The starting design is a nanobody modelled against the helices and N-terminal end of a four helix bundle protein from Bacteroidota.

Target sequence: MEKIEFIKQFKNRTKKLSVDIILMYNTLKKTEATKVIGYQIIKSATSTAANYRASCISRSKKEFYSKISITVEEADETVFWLEILRDSELASRKIIDPLLKEAEEIVKVVSKARKNTSFD

Starting nanobody: DVQLVESGGGLVQAGGSLRLSCAASGFTDNFDAMYWGRQAPGKGREWVSFIWELFAYTAYASSVKGRFTISRDNAKNTLYLQMNNLKPEDTALYYCAKSFGLGFDDIDSWGQGTQVTVSS

Computed backbone of the complex, before any changes:
Amino acid sequence: MEKIEFIKQFKNRTKKLSVDIILMYNTLKKTEATKVIGYQIIKSATSTAANYRASCISRSKKEFYSKISITVEEADETVFWLEILRDSELASRKIIDPLLKEAEEIVKVVSKARKNTSFD
Amino acid sequence: DVQLVESGGGLVQAGGSLRLSCAASGFTDNFDAMYWGRQAPGKGREWVSFIWELFAYTAYASSVKGRFTISRDNAKNTLYLQMNNLKPEDTALYYCAKSFGLGFDDIDSWGQGTQVTVSS
């Protein structure tokens, strides 16, 4: 069924972003700044994926709204840390720009889901 | 207890267009996924198109992609299928269907169907 395929594909999409961010971090010069940012971005990216997965097994609309809201917050935080890496020039724009585009698209999808959740 | 009623079928020449409607009693919930399916004479049911407004997502079977467009009007509680460039192999009973919630795809409601016949 196409619903299950969408859920599966988006789980993979958020997981892939997390893995790509880890791989990007492995290419950075390790300084106090990159270590702090790396910890934060890996945490927010993996939390995005984990909370999206949790939202998919929600037992109610309220539970889904709670989990997807966390997903939105963590995805937006991931966008923020990618912007910090780009603007500080701690990572090359060639590496950051595709990650930033993908993170922003994930924010759009999960934000729409949160907005479209009805409690009535 | 959702009731689904299709309309808009008929006889059309190859290359022509039709717009199918699926009126739903009582549903306005973006949480449920909606489908168009079809069944040709002597064949099993196949899915045609899928819409899930919770995630602003649509998908199409490869045989109809680029020719068919699914949409939903929540104010009218109506699902649509715009069918363009119809081919004789599109001849089938077309029905809409509803799938509950976030879990595994279970179709819980089917319409009675509307006949589409495409002549050579």

All structures and outcomes here are computed rather than measured, and real binding may differ. Numbering is sequential along each chain and follows no antibody scheme. Residues belong to the nanobody unless marked as the target's.

In CDR2, W52, L54, F55 and Y57 cover a largely hydrophobic patch formed by target F6, I7, Y52, F64 and A113. Target K3 lies against A33, F50 and W52 and hydrogen-bonds to CDR3. In CDR1, D29 forms a salt bridge with target K61. This design is the first reference.

## Step 1: E53R and F55I

The E53R/F55I variant ranks far lower than the reference. The E53 backbone hydrogen-bonds to target N116, and F55 contacts target F6, Y52, F64 and A113. The variant cannot be placed reliably, but isoleucine may underfill this aromatic site, and arginine could be repelled by target K112.

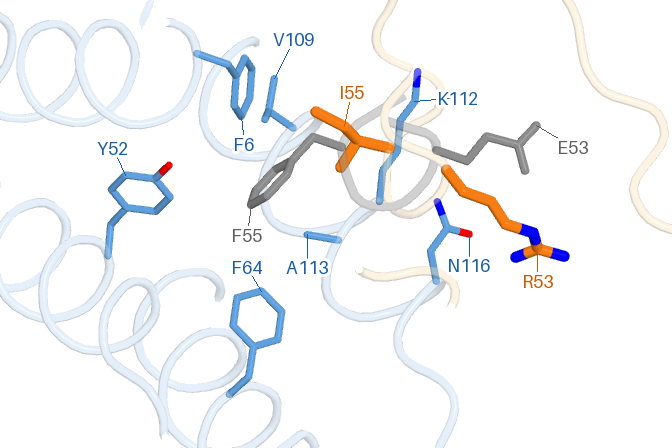
F55I and E53R overlaid on the earlier pose near target F6, Y52 and N116, with old side chains gray, new ones orange and target residues blue. In every panel, a dashed line is a polar contact in that particular model; only those that persist from model to model count as bonds in the text.

## Step 2: A56W and G103K

Together, A56W and G103K are predicted to be neutral, and neither is kept. W56 rests against target K112 as alanine does, finding no new partner despite its size. G103 grazes target K3, I4 and I7, while K103 makes no consistent contact.

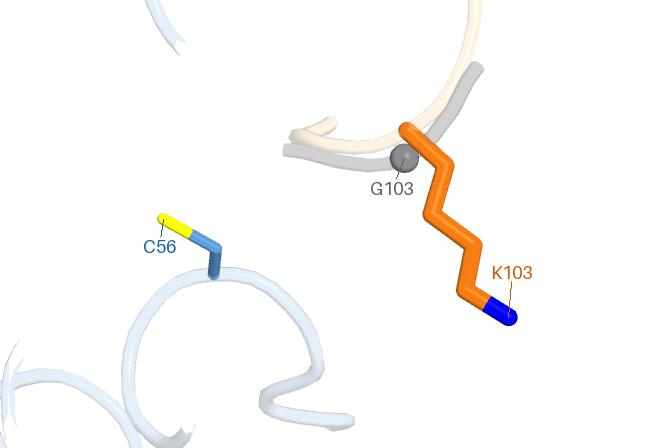
G103K with target C56.

## Step 3: Y57M and G101E

Y57M with G101E is predicted to impair binding severely. In the reference, Y57 meets target F6 and the G101 backbone hydrogen-bonds to target K3. No dependable pose emerges for the variant. Methionine gives up an aromatic ring, and glutamate may crowd the loop despite complementing the lysine's charge.

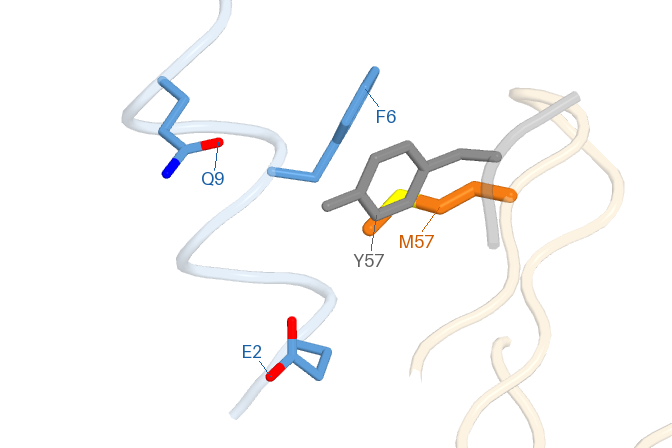
Y57M with target E2, F6 and Q9.

## Step 4: F50N and W52I

Introducing F50N and W52I is predicted to be strongly deleterious. F50 lies against target E2 and K3, and W52 against target K3, F6 and I7. The smaller replacements probably cannot supply the same broad packing surface, although their placement is uncertain.

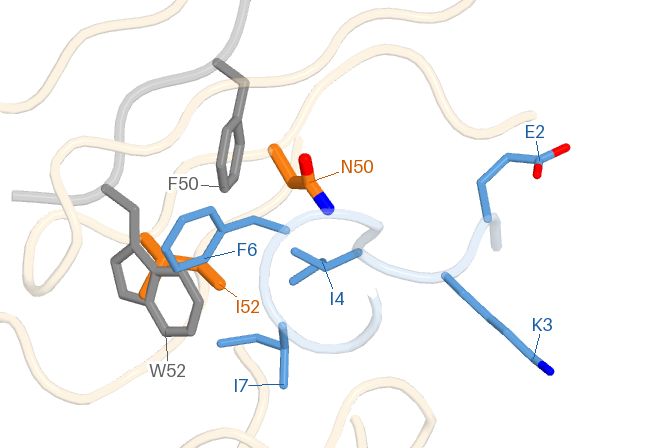
W52I and F50N with target E2, K3, F6 and I7.

## Step 5: D29Y and F104W

With D29Y and F104W, the design ranks much lower. Tyrosine cannot reproduce the salt bridge from D29 to target K61, and tryptophan adds bulk where F104 only brushes target K3 and I4. The binding mode is unresolved, and either mutation could be responsible.

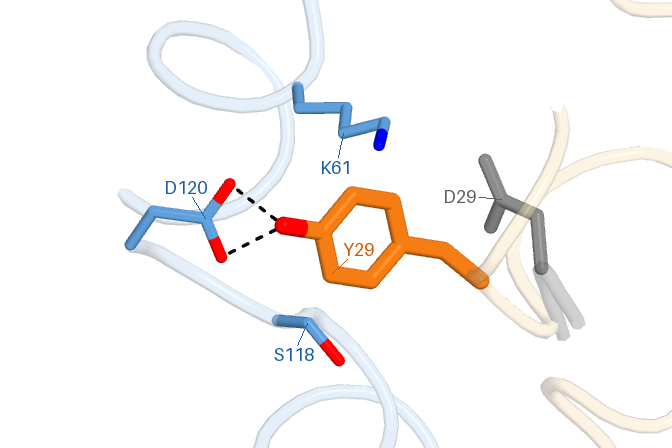
D29Y with target K61, S118 and D120.

## Step 6: D29G and L54Q

D29G paired with L54Q is predicted to impair binding greatly. Glycine removes the charge that pairs with target K61. L54 packs against target F64 and A113, a nonpolar setting that probably suits glutamine poorly, though the variant yields no trustworthy pose.

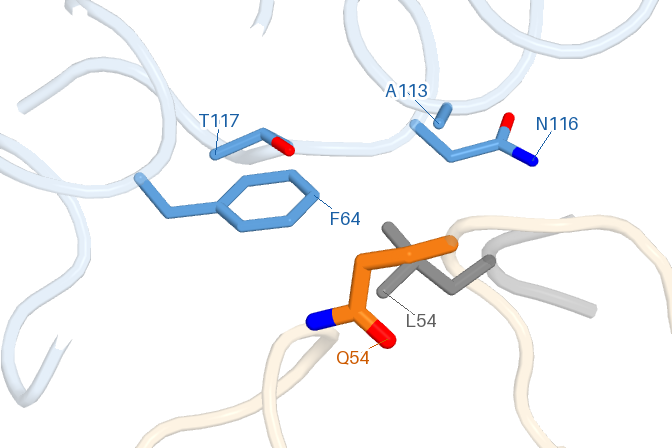
L54Q with target F64, A113, N116 and T117.

## Step 7: N30D and L54F

The combination of N30D and L54F ranks far lower. N30 only skims target N116, whereas L54 fits against target F64 and A113. The new contacts cannot be assigned. Phenylalanine may be hydrophobic enough but too bulky, and the added charge at position 30 could also contribute.

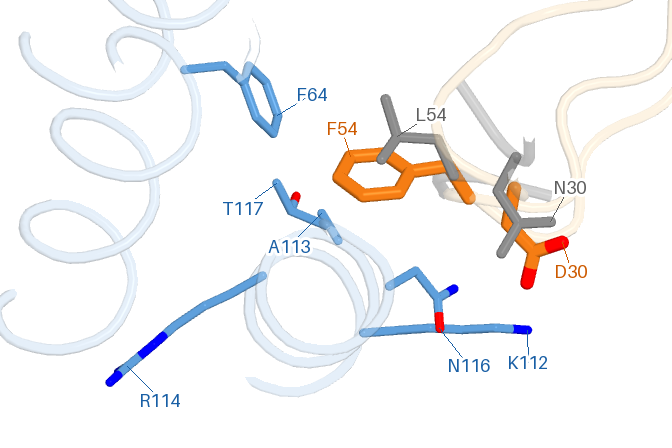
L54F and N30D with target F64, A113 and N116.

## Step 8: F31L and G101L

F31L and G101L are jointly predicted to be deleterious. F31 spans target K61, F64 and T117, and G101 offers its backbone to target K3. Leucine might cover less surface at position 31 or restrict the loop at 101, but the pose is too uncertain to tell.

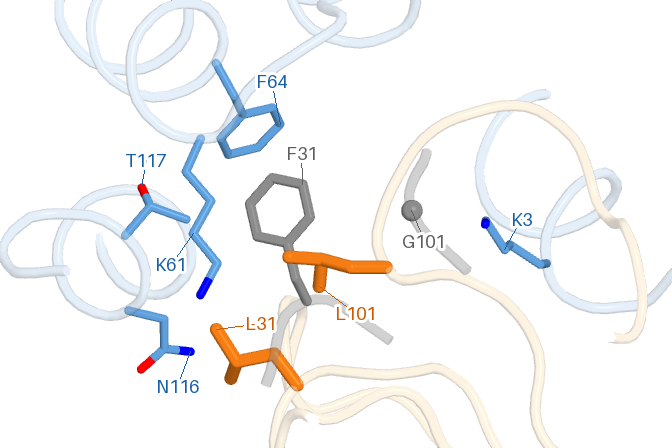
F31L and G101L with target K3, K61, F64 and T117.

## Step 9: A56D and G103I

A56D with G103I is predicted to improve binding, and this variant becomes the reference. D56 retains alanine's contact with target K112 and adds a salt bridge to it. Where glycine hardly reaches the target, I103 packs against target I7, C56 and F64, extending the nonpolar interface. Elsewhere, the L54 backbone gains a hydrogen bond to target N116, while F55 loses contact with target F64. Charge pairing and added packing could both contribute.

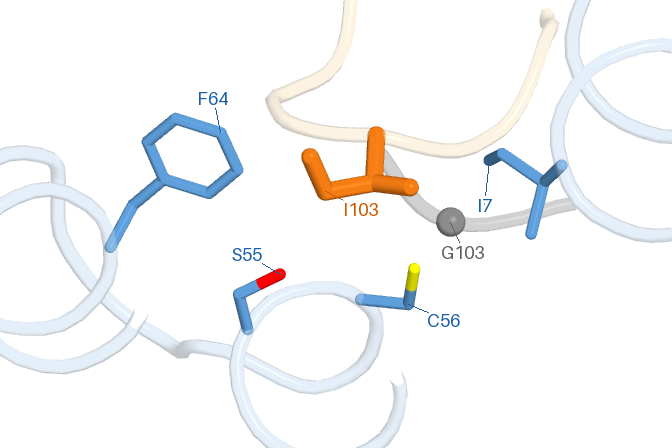
G103I with target I7, S55, C56 and F64.

## Step 10: N30D and I103G

The N30D/I103G variant ranks lower and is dropped. In the reference, N30 now hydrogen-bonds to the backbone of target N116, which D30 scarcely reaches. Restoring glycine removes the packing of I103 against target I7, C56 and F64. This is consistent with a useful role for isoleucine, without isolating it.

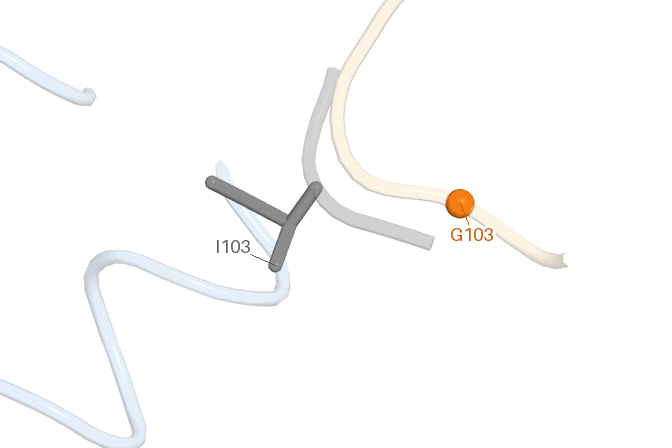
I103G, with the old binder overlaid on the new pose and no target residue within drawing range.

## Step 11: F55Y and F104D

With F55Y and F104D, the design ranks far higher and becomes the reference. Y55 preserves the ring's contacts with target F6, Y52, V109 and A113 and adds a hydrogen bond to target Y52, a suitable partner for its hydroxyl. F104 is only marginally in contact with target K3, whereas D104 hydrogen-bonds to it through the nanobody backbone, and its negative charge may also suit the lysine. Meanwhile, D56 exchanges its salt bridge for a hydrogen bond to target N116. Neither mutation can be credited alone.

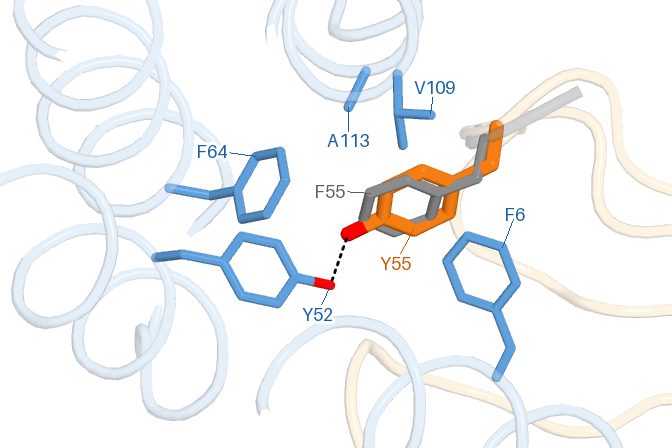
F55Y with target F6, Y52, F64, V109 and A113.

## Step 12: Y55T and Y57D

Y55T plus Y57D is predicted to be highly deleterious. Both tyrosines contact target F6, and Y55 also hydrogen-bonds to target Y52. The variant has no well-defined pose, plausibly because short polar side chains cannot cover this aromatic surface.

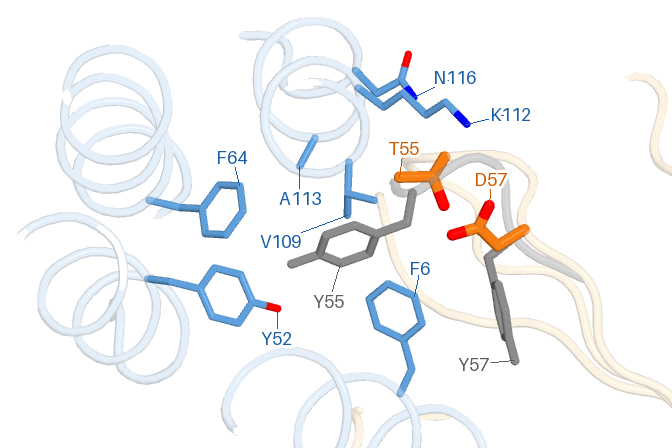
Y55T and Y57D overlaid on the earlier pose near target F6, Y52 and V109.

## Step 13: W52D and L102V

The variant carrying W52D and L102V ranks much lower. W52 covers target K3, F6 and I7, while L102 reaches target S58 and F64. The new arrangement is uncertain, but any attraction between aspartate and the lysine apparently fails to offset the lost ring and the shorter side chain at 102.

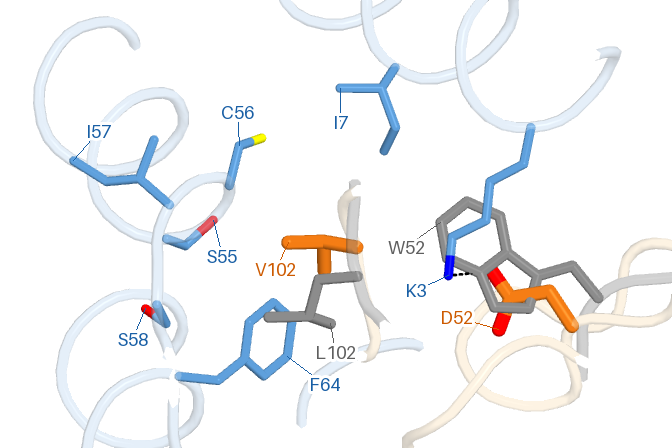
L102V and W52D with target K3, I7, S58 and F64.

## Step 14: F50R and D105M

Combining F50R with D105M is predicted to impair binding sharply. F50 lines target E2 and K3, and D105 packs against target M1, K3 and I4, hydrogen-bonding to the backbone there. No reliable complex is obtained. Methionine is a poor substitute for such polar bonds, and arginine may be unfavorable beside target K3.

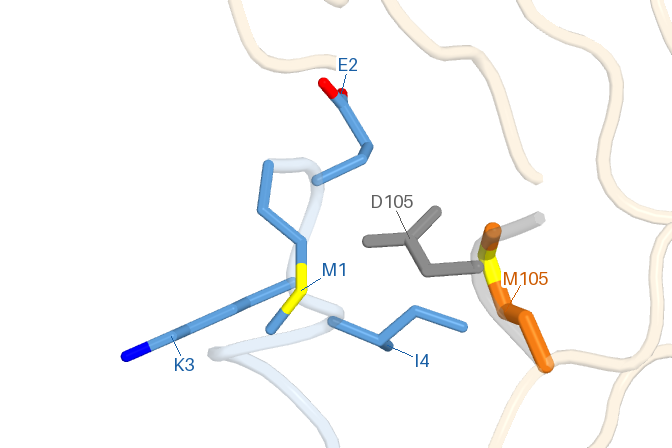
D105M with target M1, E2, K3 and I4.

## Step 15: Y35K and F50Y

The Y35K/F50Y design ranks far lower. K35 forms a salt bridge with target E2, replacing tyrosine's packing on that residue and its hydrogen bonds to the backbone of target M1 and E2. Y50 keeps the contacts of F50 and adds a hydrogen bond to the backbone of target K3. These new polar interactions may be worth less than those Y35 provides.

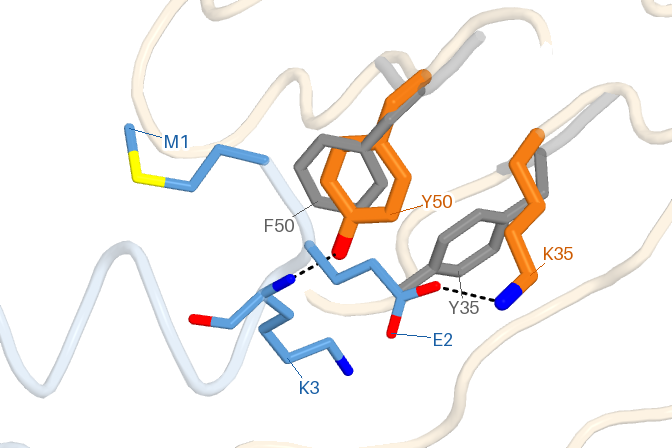
F50Y and Y35K with target M1, E2 and K3.

## Step 16: W52V and L102V

W52V together with L102V is predicted to be strongly deleterious. The valines, whose placement is unresolved, probably cannot match the reach of W52 to target F6 and I7 or of L102 to target F64. Nonpolar character alone appears insufficient at one or both positions.

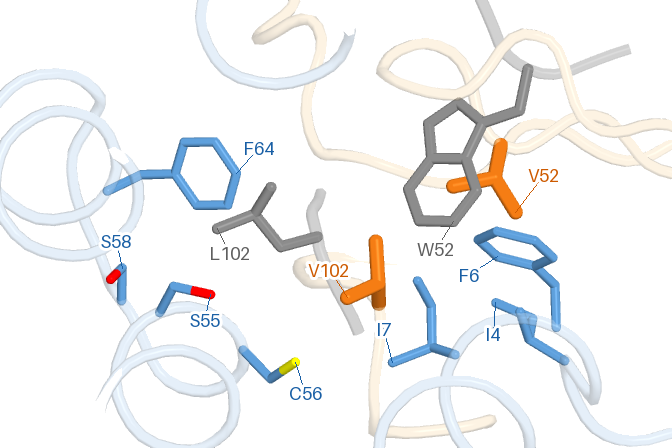
L102V and W52V with target F6, I7, S58 and F64.

## Step 17: T28I and N30S

T28I and N30S together are predicted to be beneficial, and both enter the reference. Position 28 has no stable target contact before or after, and S30 hydrogen-bonds to the backbone of target N116 as asparagine does. Elsewhere, Y35 gains packing against target M1 and D105 a hydrogen bond to the backbone of target I4, while I103 loses target C56. Contacts at the mutated positions do not explain the gain.

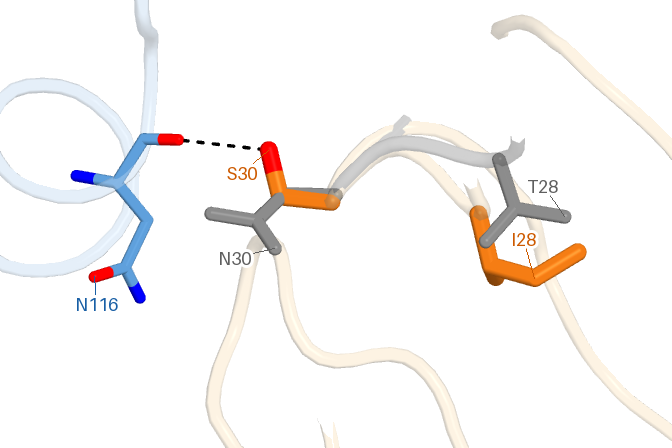
N30S and T28I with target N116.

## Step 18: L54I and S99N

With L54I and S99N, the design ranks much lower. I54 retains packing against target F64 and A113 and its backbone hydrogen bond to target N116, but no longer packs against that asparagine. N99 hydrogen-bonds to target K3 like serine, although Y35 loses a hydrogen bond to that lysine and D105 loses packing against it. Altered branching or added bulk may disturb a close fit, but these modest changes only partly explain so large a drop.

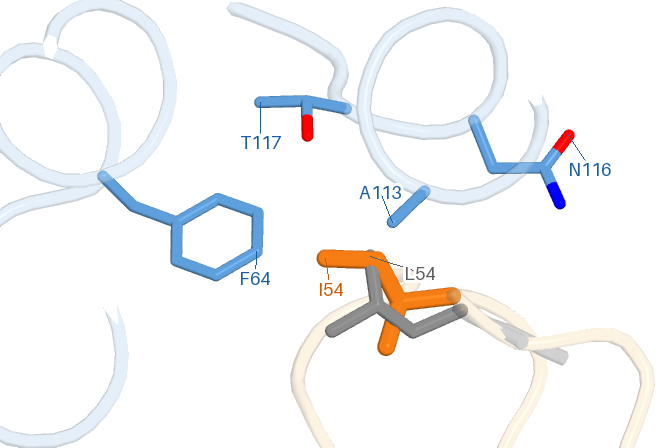
L54I with target F64, A113, N116 and T117.

## Final design and target preferences

The best design is that of step 17, carrying T28I, N30S, F55Y, A56D, G103I and F104D. It ranks far higher than the start, and its interface is predicted with confidence.

Final nanobody: DVQLVESGGGLVQAGGSLRLSCAASGFIDSFDAMYWGRQAPGKGREWVSFIWELYDYTAYASSVKGRFTISRDNAKNTLYLQMNNLKPEDTALYYCAKSFGLIDDDIDSWGQGTQVTVSS

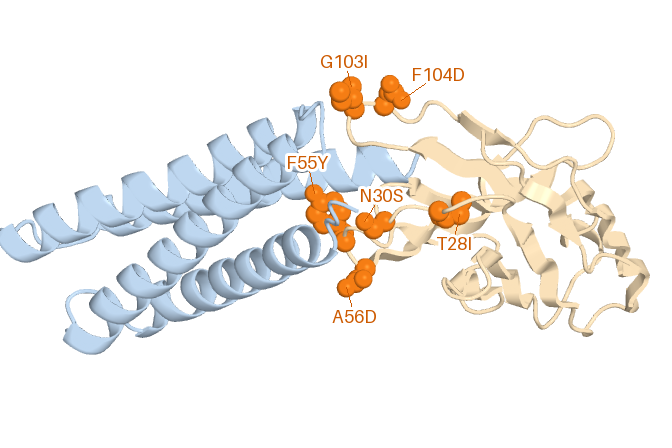
The final complex, with the target pale blue, the nanobody pale orange and side chains that differ from the start as orange spheres.

Because mutations come in pairs, preferences at single positions are inferred. Over the target's hydrophobic patch, the predictions favor aromatic rings at F31, W52, Y55 and Y57, with Y55 also hydrogen-bonding to target Y52, and aliphatic packing from L54, L102 and I103. Around the target's N-terminus, especially K3, they favor the rings of Y35 and F50, small residues at S99 and G101, and aspartates at 104 and 105. D29 supplies a negative charge for target K61, while the short polar S30 and D56 engage target N116.

The predictions argue against shrinking the interface aromatics, enlarging G101, removing the charge at D29 or D105, and replacing L54 or L102, even with other hydrophobic residues. They favor new polar bonds where the existing packing is preserved.